Mutations at the interface between an antibody Fv and a PTS fructose transporter subunit

The target was the Enterococcus PTS fructose transporter subunit IIB: MTKIVAVTACIAGIAHTYMAKANLEKFAKKKGLDIKVETQGAMGIENKLSISDVSEADVVIFAVDTNVSERGRFDGKPILTVGTSEVVKDGEETIDEAIALINK

The starting antibody Fv was: VH: EVQLVESGAEVKKPGSSVKVSCKASGDTSDIAVFSWVRQAPGQGLEWMGGIIPFLDMANYAQKFQGRVTITADESTSTAYMELSSLRSEDTAVYYCARTEYLEPTEPGEPPVIEVWGQGTTVTVSS VL: QSALTQPASVSGSLGQSVTISCTGSSSDKFSKLPVSWYQQHPGKAPNLMIYDNIRLSGVSNRFSGSKSGNTASLTISGLQAEDEADYYCSSELTVLNYVFGGGTKLTVL

This is the structural model for those sequences.
Amino acid sequence: MTKIVAVTACIAGIAHTYMAKANLEKFAKKKGLDIKVETQGAMGIENKLSISDVSEADVVIFAVDTNVSERGRFDGKPILTVGTSEVVKDGEETIDEAIALINK
Amino acid sequence: EVQLVESGAEVKKPGSSVKVSCKASGDTSDIAVFSWVRQAPGQGLEWMGGIIPFLDMANYAQKFQGRVTITADESTSTAYMELSSLRSEDTAVYYCARTEYLEPTEPGEPPVIEVWGQGTTVTVSS
Amino acid sequence: QSALTQPASVSGSLGQSVTISCTGSSSDKFSKLPVSWYQQHPGKAPNLMIYDNIRLSGVSNRFSGSKSGNTASLTISGLQAEDEADYYCSSELTVLNYVFGGGTKLTVL
Repeated sequence: MTKIVAVTACIAGIAHTYMAKANLEKFAKKKGLDIKVETQGAMGIENKLSISDVSEADVVIFAVDTNVSERGRFDGKPILTVGTSEVVKDGEETIDEAIALINK
Repeated sequence: EVQLVESGAEVKKPGSSVKVSCKASGDTSDIAVFSWVRQAPGQGLEWMGGIIPFLDMANYAQKFQGRVTITADESTSTAYMELSSLRSEDTAVYYCARTEYLEPTEPGEPPVIEVWGQGTTVTVSS
Repeated sequence: QSALTQPASVSGSLGQSVTISCTGSSSDKFSKLPVSWYQQHPGKAPNLMIYDNIRLSGVSNRFSGSKSGNTASLTISGLQAEDEADYYCSSELTVLNYVFGGGTKLTVL
């Protein structure tokens, strides 16, 4: 089963962060994919991705408008980087792009 | 510019329900949230709940959980709030508010635009 | 319920400054959350003035927000008669979870 992990982070740390997470989860579920999403919002890191979560992931999505905290966790993984607004407006395309990155 | 128009005043009996509409005009390309806030006579503001229409995702203050339902029709840019099992203490002005969350392009830019409806007076009396 | 504490009333003379406080109940989380300030004149809807210490467009620079630890503050300088209103703080715990303070009535003397 394809496994995706994602980090969402926007400048204000509230709206776009959580909306991007919700939309990624919606479209991953629609496609029968496994996803876990960490948010780096105003409350700090929530739903933090473990070493095993990242190790088991086939691809990483950064849905971000700012720097990702503790980015070193993701070294060596294929990473798709997009803005939070792109994910909110088109979560299905974001998931499709991430899948395409796996097969490269 | 976005404007919100709420439905007209209502007089209701205890135990009944009320449904208030909130229509946005001049809208809709940005990430937005509709919120419902009430204010009883002489009292402060009380957040009831809100909805993110494009996600069909709603949440409610614990006090209203089970009595309030908030829905939205994205094709008409309209949000609805229904409050059931009305009591006299539900007599209040019911405001809708719409918050657009923006991407700041420069430091110090406000990350939101927020507009409020005119308020709907709901009176619960026997 | 209000989890944010505001004074019930504050007063100041024309041309002076006043500060309205807004204190979170007991959580370190408040210091990290955006705090907003609303102005409400009698019979009118509330108006968002400040979000996360940033003034919204069209809001006079006489209004400023700050936050230190568990206390947010709204400072109004150069008080004018039209500043007489009710002021509410609010905190946005998540995009769909808000709380308001109890409100502060500002009287301009």

None of these binders was made or assayed, and every structure and binding effect was computed. The prefixes H: and L: mark the binder's heavy and light chains, unprefixed residues belong to the target, and numbering is sequential along each chain.

The site centred on a helix bearing Ala15, His16, Tyr18, Met19, Ala22, Asn23 and Lys26. On one side the light chain met the nonpolar loop residues Ile14 and Met43. On the other the heavy chain reached Ser85 and Val88 in a second helix. The starting Fv served as the parent sequence, the best design so far, against which mutations were judged.

Trial 1 made H:S29D/H:I31M/H:F54H/H:L55A. H:Ser29 had no steady contact, H:Ile31 lay against His16, Met19 and Val88, H:Phe54 against Val88, and H:Leu55 against Met19 and Asn23. Predicted affinity decreased, and the binder could not be placed reliably. Smaller or more polar side chains may have covered Met19 and Val88 less well.

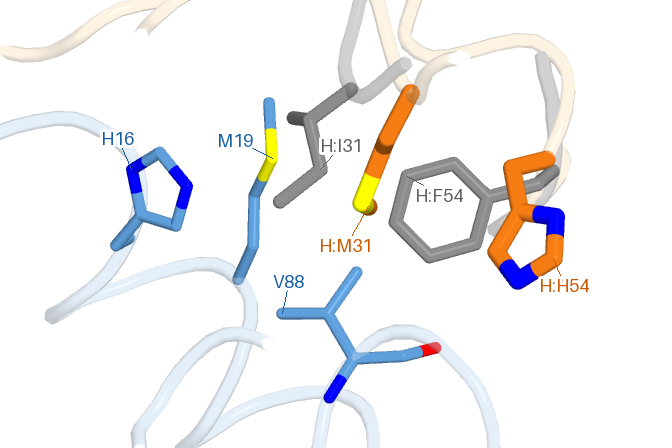
H:I31M/H:F54H are overlaid on the parent pose near His16, Met19 and Val88, with old side chains gray, new ones orange and target residues blue. Only one of the repeated predictions is pictured each time, with dashes for its possible hydrogen bonds; the text follows the consensus of the predictions, so the two can differ.

Trial 2 combined H:S29D/H:Y101M/L:L33F/L:P34I. H:Tyr101 had rested on Ala15, L:Leu33 on Met43 and L:Pro34 on Ile14. By the model, this variant was less likely to bind. Its pose was uncertain, though reshaping three nonpolar contacts together could have spoiled the fit.

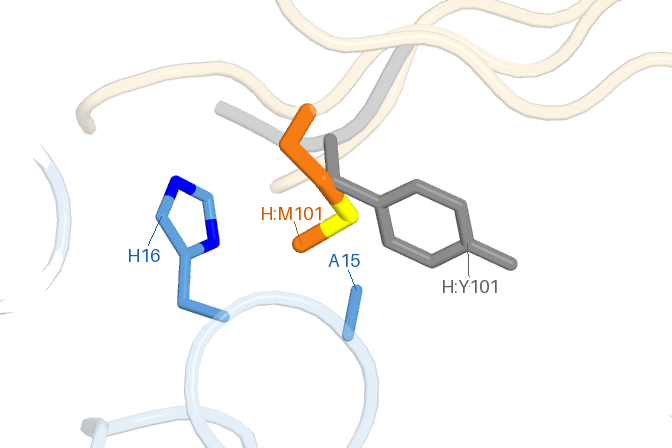
H:Y101M is overlaid on the parent pose beside Ala15 and His16.

Trial 3 introduced H:Y101M/H:E103T/L:K32I/L:T94F. H:Tyr101 had touched Ala15, and H:Glu103 had hydrogen-bonded to Ser85 near the like charge of Asp65. L:Lys32 and L:Thr94 had grazed Ala42 and Ile14, respectively. Predicted affinity was about unchanged. H:Thr103 kept the hydrogen bond and met Asp65 without a charge, H:Met101 lay against His16, and L:Ile32 covered Ala42 and Met43. L:Glu92 gained hydrogen bonds to the backbone of Ile14 and Ala15. However, H:Ile31 left Met19 and L:Leu33 left Met43, perhaps cancelling these gains.

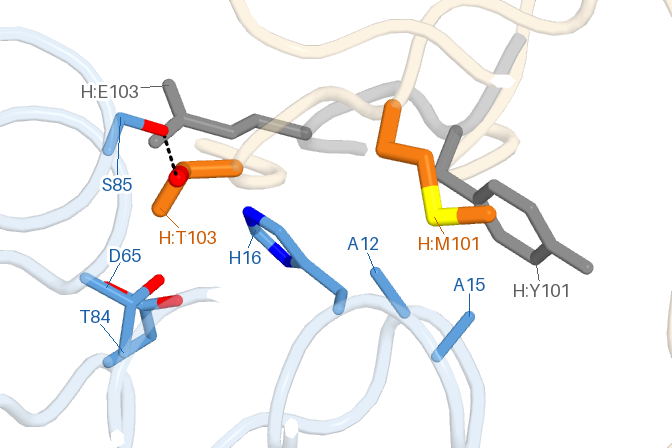
H:E103T/H:Y101M are shown with Ala15, His16, Asp65 and Ser85.

In trial 4, H:L102Q/L:V95W replaced a leucine that brushed His16 and a valine that sat on Ala15. The variant was about as likely to bind, by the model. H:Gln102 remained peripheral, while L:Trp95 reached Tyr18 and Met19 instead of Ala15, apparently an even exchange.

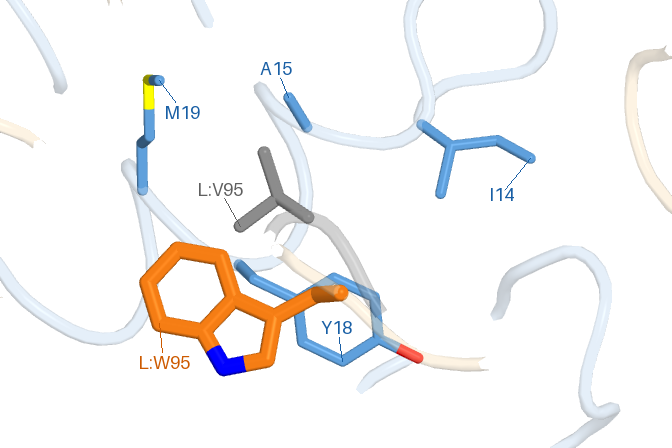
L:V95W is shown with Ile14, Ala15, Tyr18 and Met19.

Trial 5, H:L102I/L:L33H, altered the same leucine near His16 and the one against Met43. Predicted affinity decreased sharply, and no dependable pose emerged. Since H:Leu102 had tolerated glutamine, the likelier cause was a polar histidine facing the nonpolar Met43.

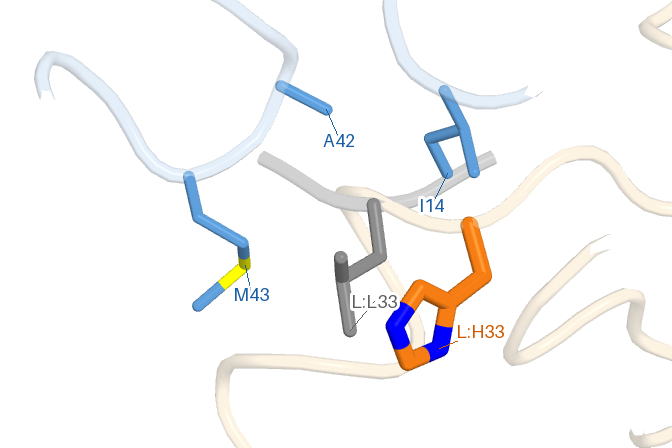
L:L33H appears beside Ile14, Ala42 and Met43.

Trial 6 made H:E106G/L:V95P. H:Glu106 had no lasting contact, and L:Val95 had rested on Ala15. Predicted affinity increased greatly, and both mutations entered the parent sequence. L:Pro95 retained Ala15 and added Tyr18 and Met19, while H:Ile52 and L:Thr94 also closed on Tyr18. The compact ring probably suited this helix face and may have stiffened its own loop. H:Gly106 made no steady contact, although an indirect contribution remained possible.

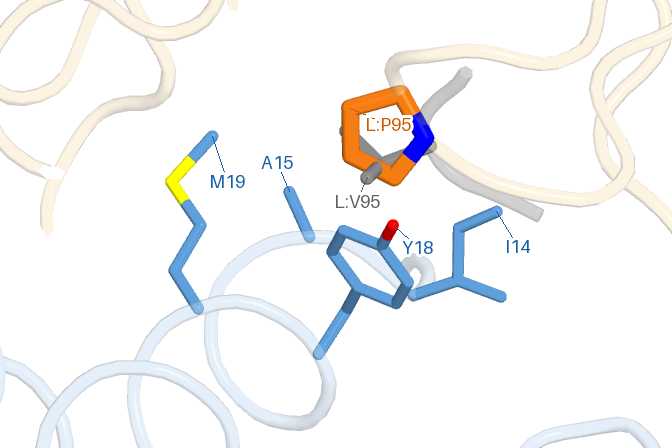
L:V95P is shown with Ile14, Ala15, Tyr18 and Met19.

Trial 7 introduced H:L55H/L:P95Q. In the new parent sequence H:Leu55 lay on Ala22 and Asn23, and L:Pro95 on Ala15, Tyr18 and Met19. The model rated binding far less likely and gave no reliable pose. Both mutations put polar groups on largely nonpolar surface, where shedding water was probably costly.

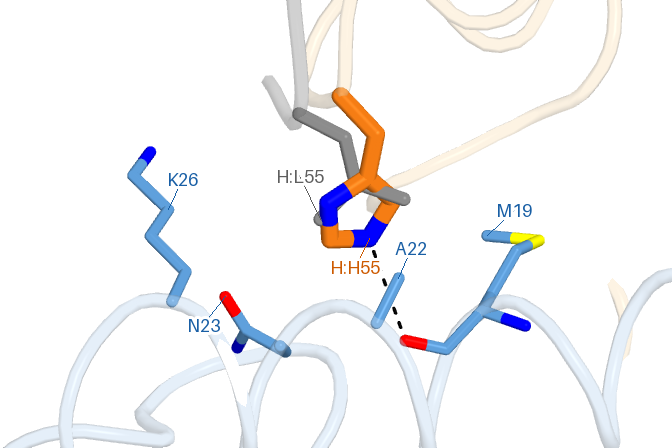
H:L55H appears with Met19, Ala22, Asn23 and Lys26.

Trial 8, H:V33T/L:L93A, changed residues that had only skimmed Met19 and Ile14, respectively. Predicted affinity stayed about level. Both replacements remained marginal, which probably explained the tolerance. New contacts of H:Met57 with Ala22 and L:Lys32 with Met43 brought no evident benefit.

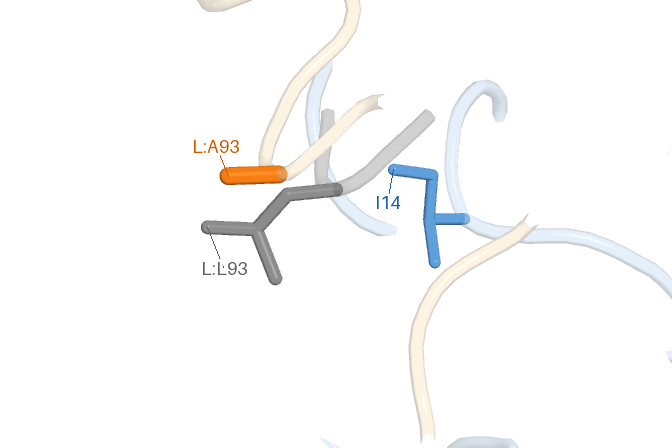
L:L93A is shown beside Ile14.

Trial 9, H:V33T/H:T99I/H:I113V/L:L93A, repeated that pair with two mutations at positions lacking steady target contact. Predicted affinity decreased. H:Ile99 and H:Val113 stayed off the target, L:Ala93 now grazed Met43, and H:Ile52 lost Tyr18. Comparison with trial 8 implicated the added pair, which may have altered the base of the third heavy-chain binding loop.

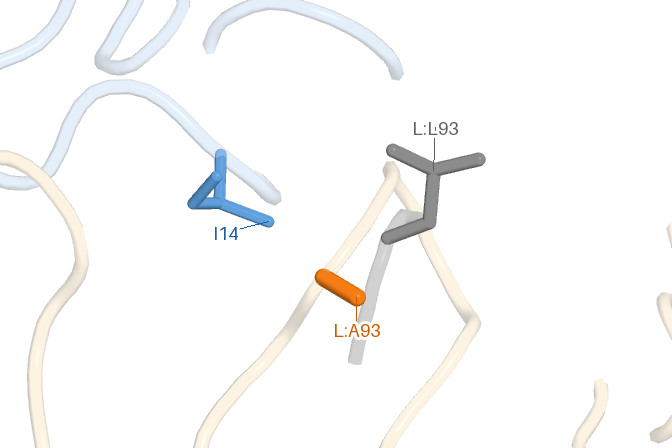
L:L93A is drawn with Ile14.

Trial 10 made H:I31V/H:E103D/L:K29G/L:E92A. H:Ile31 had contacted Val88, L:Lys29 Met43 and L:Glu92 Ile14, while H:Glu103 had brushed His16 and Ser85. There was little change in predicted affinity. H:Val31 kept Val88, and the other shortened residues only grazed the target. New packing of H:Glu109 with Ala12, H:Pro111 with Ile14 and L:Lys32 with Met43 may have compensated.

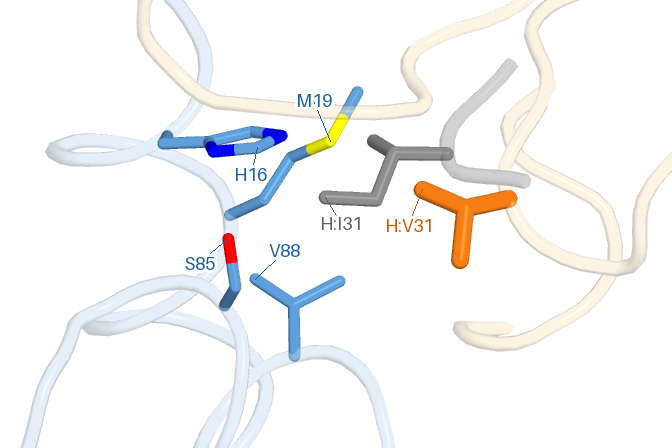
H:I31V appears with His16, Met19, Ser85 and Val88.

Trial 11 combined H:I31L/H:L55E/H:L102Q/L:L33I. H:Ile31 had met Val88, H:Leu55 Ala22 and Asn23, and L:Leu33 Met43, with H:Leu102 at the edge of His16. Predicted affinity decreased steeply, leaving the pose unresolved. A charge in place of H:Leu55 was one plausible cause, and altered branching against Val88 and Met43 another.

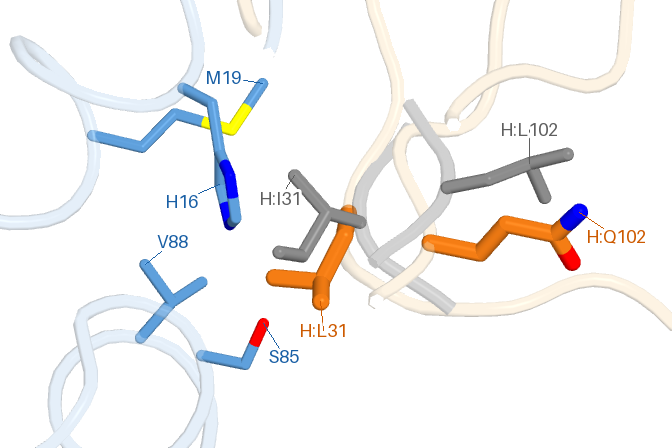
H:I31L/H:L102Q are shown with His16, Met19, Ser85 and Val88.

Trial 12 introduced H:F54R/H:L55Y/L:P95V/L:L96F. H:Phe54 had covered Met19 and Val88, its backbone hydrogen-bonded to Lys26, and H:Leu55 had adjoined Ala22 and Asn23. L:Pro95 had spanned Ala15, Tyr18 and Met19, and L:Leu96 had skimmed Tyr18. By the model, the variant was much less likely to bind, and its placement was uncertain. Removing the proline while disturbing the heavy-chain contacts may have loosened both holds on the helix.

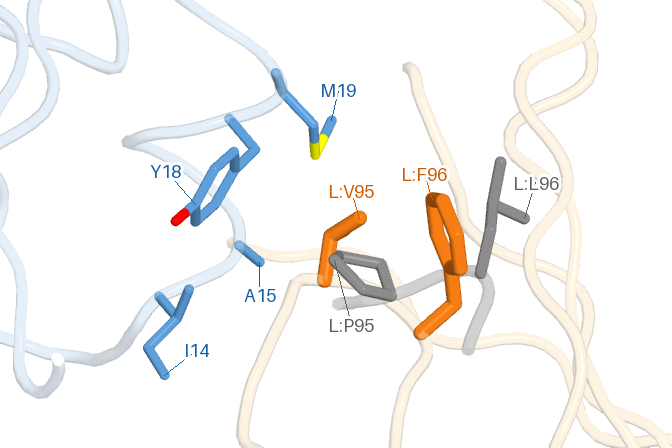
L:P95V/L:L96F appear with Ile14, Ala15, Tyr18 and Met19.

Trial 13 made H:F54V/H:D56E/H:E103D/L:L93A. H:Phe54 had engaged Met19, Val88 and Lys26, whereas H:Asp56 had no steady partner. H:Glu103 had brushed His16 and Ser85, and L:Leu93 Ile14. Predicted affinity increased, and all four mutations joined the parent sequence. The longer H:Glu56 formed a salt bridge with Lys26, and the shorter H:Asp103 hydrogen-bonded to His16 and Ser85. H:Val54 only grazed Val88, but H:Leu55 took over the backbone bond to Lys26 and now lay on Met19 and Val88, leaving Ala22 to H:Met57. H:Ile52 lost Tyr18, and L:Lys29 drew back from Met43. Better-placed acids may have outweighed these losses, although no mutation was isolated and H:E103D had accompanied no gain in trial 10.

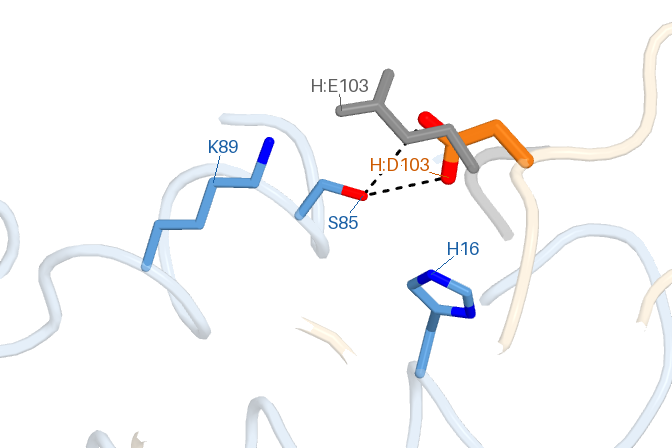
H:E103D is shown with His16, Ser85 and Lys89.

Trial 14 combined H:D30T/H:I52T/H:M57Y/L:P34V. H:Asp30 had just reached Lys89, while H:Ile52 had sat on Met19, H:Met57 on Ala22 and L:Pro34 on Ile14. A large decrease in predicted affinity followed, without a trustworthy pose. Changing the shape or polarity of three packing residues probably disrupted the fit.

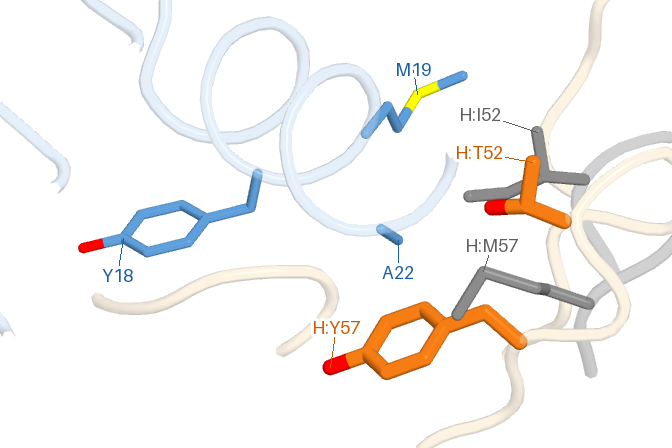
H:M57Y/H:I52T appear with Tyr18, Met19 and Ala22.

Trial 15 introduced H:I52P/H:L55V/H:L102I/L:K29V. H:Ile52 and H:Leu55 had shared Met19, the latter also engaging Asn23, Lys26 and Val88. H:Leu102 and L:Lys29 had skimmed His16 and Met43, respectively. The model found binding far less likely. The pose shifted, and although H:Pro52 kept Met19 and L:Val29 met Met43, H:Val55 lay only on Ala22. The Lys26 salt bridge and the His16 hydrogen bond disappeared, suggesting that the reshaped heavy-chain loop had pulled the interface out of register.

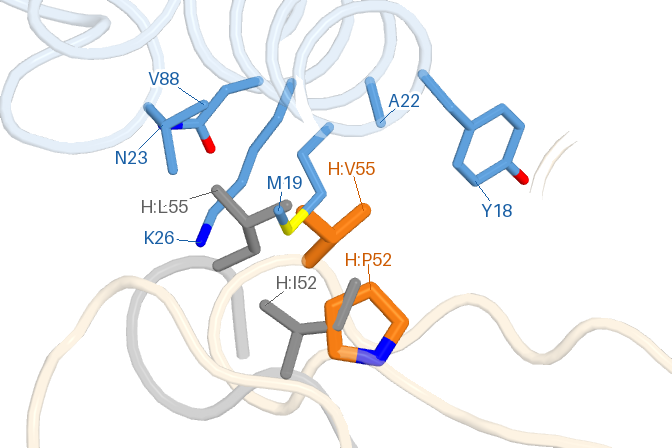
H:L55V/H:I52P are shown with Met19, Ala22, Asn23, Lys26 and Val88.

In trial 16, H:L102N/H:D103L replaced the leucine bordering His16 and the aspartate bonded to His16 and Ser85. Predicted affinity remained much the same. H:Leu103 packed against His16 and Asp65, and H:Pro104 reached Ala12. Packing apparently made up for the lost hydrogen bonds.

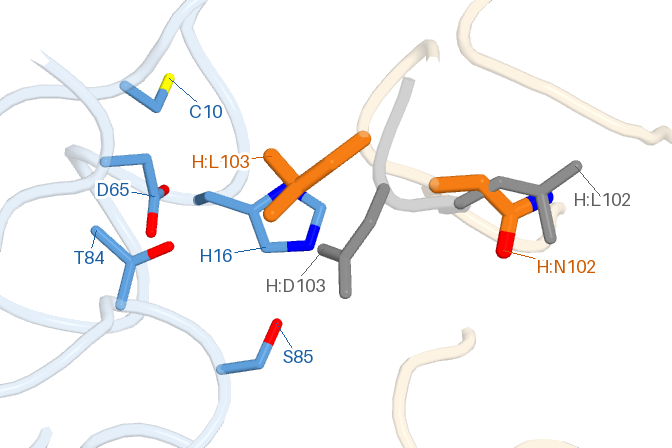
H:D103L/H:L102N appear with His16, Asp65 and Ser85.

Trial 17 made H:I52W/H:Y101N/H:L102T/L:T94F. H:Ile52 had touched Met19, H:Tyr101 Ala15 and Met19, and L:Thr94 Tyr18, while H:Leu102 had bordered His16. Predicted affinity decreased greatly, and the model settled on no clear pose. Tryptophan may have crowded Met19 while asparagine withdrew aromatic cover from the same helix.

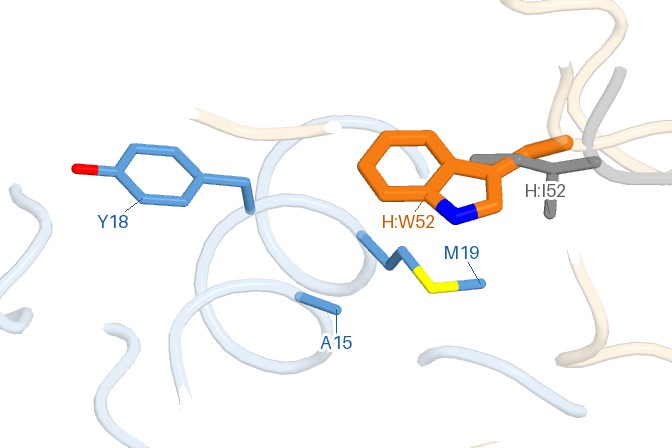
H:I52W is shown with Ala15, Tyr18 and Met19.

Trial 18 combined H:L55I/H:M57W/L:K29M/L:T94Y. H:Leu55 had lain on Met19, Asn23 and Val88, H:Met57 on Ala22 and L:Thr94 on Tyr18, with L:Lys29 grazing Met43. By the model, this variant was far less likely to bind. H:Ile55 kept Asn23 and the backbone bond to Lys26 but lost Met19 and Val88, and neither H:Trp57 nor L:Met29 found a steady partner. L:Tyr94 spread over Ile14, Ala15 and Tyr18, while L:Pro95 lost Tyr18. H:Asp103 lost its bond to His16 and approached the like-charged Asp65. The added bulk seemed to displace more useful contacts than it made.

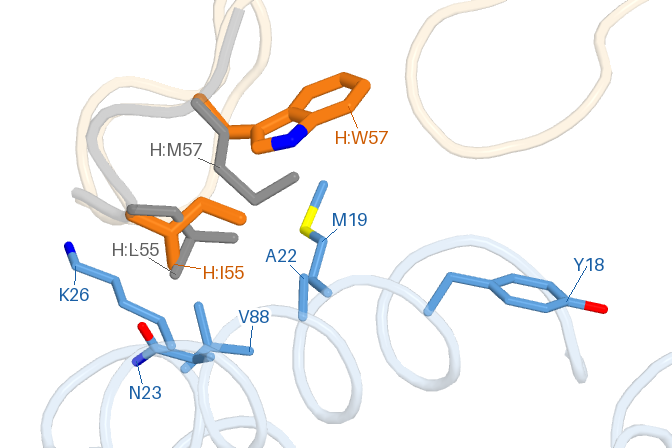
H:L55I/H:M57W appear with Met19, Ala22, Asn23, Lys26 and Val88.

The best design came from trial 13 and carried H:F54V/H:D56E/H:E103D/H:E106G/L:L93A/L:V95P. Its predicted affinity was far above that of the starting Fv, and its interface was modelled with confidence.

Its sequence was: VH: EVQLVESGAEVKKPGSSVKVSCKASGDTSDIAVFSWVRQAPGQGLEWMGGIIPVLEMANYAQKFQGRVTITADESTSTAYMELSSLRSEDTAVYYCARTEYLDPTGPGEPPVIEVWGQGTTVTVSS VL: QSALTQPASVSGSLGQSVTISCTGSSSDKFSKLPVSWYQQHPGKAPNLMIYDNIRLSGVSNRFSGSKSGNTASLTISGLQAEDEADYYCSSEATPLNYVFGGGTKLTVL

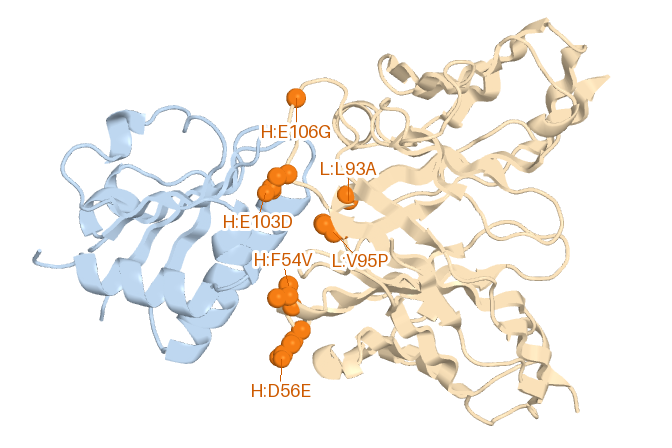
The final complex is shown with the target pale blue, the binder pale orange and side chains that differ from the start as orange spheres.

The predictions favored closely fitted nonpolar cover around Met19, supplied by H:Ile31, H:Ile52, H:Leu55 and H:Tyr101, with a compact L:Pro95 spanning Ala15, Tyr18 and Met19. Around this core, a flexible H:Met57 met Ala22, a small L:Thr94 met Tyr18, and L:Leu33 and L:Pro34 covered Met43 and Ile14. At the rim, the favored design had an acid long enough to reach Lys26, H:Glu56, and hydrogen bonds from H:Asp103 to His16 and Ser85, though a variant with leucine there did about as well.

The predictions argued against adding polarity or bulk to this packing. Every variant that replaced H:Ile52, H:Leu55, H:Met57, L:Leu33, L:Pro34 or L:Pro95 had lower predicted affinity, even when the substitution was conservative. Each also carried other mutations, so the case for keeping these residues rested on the recurring pattern.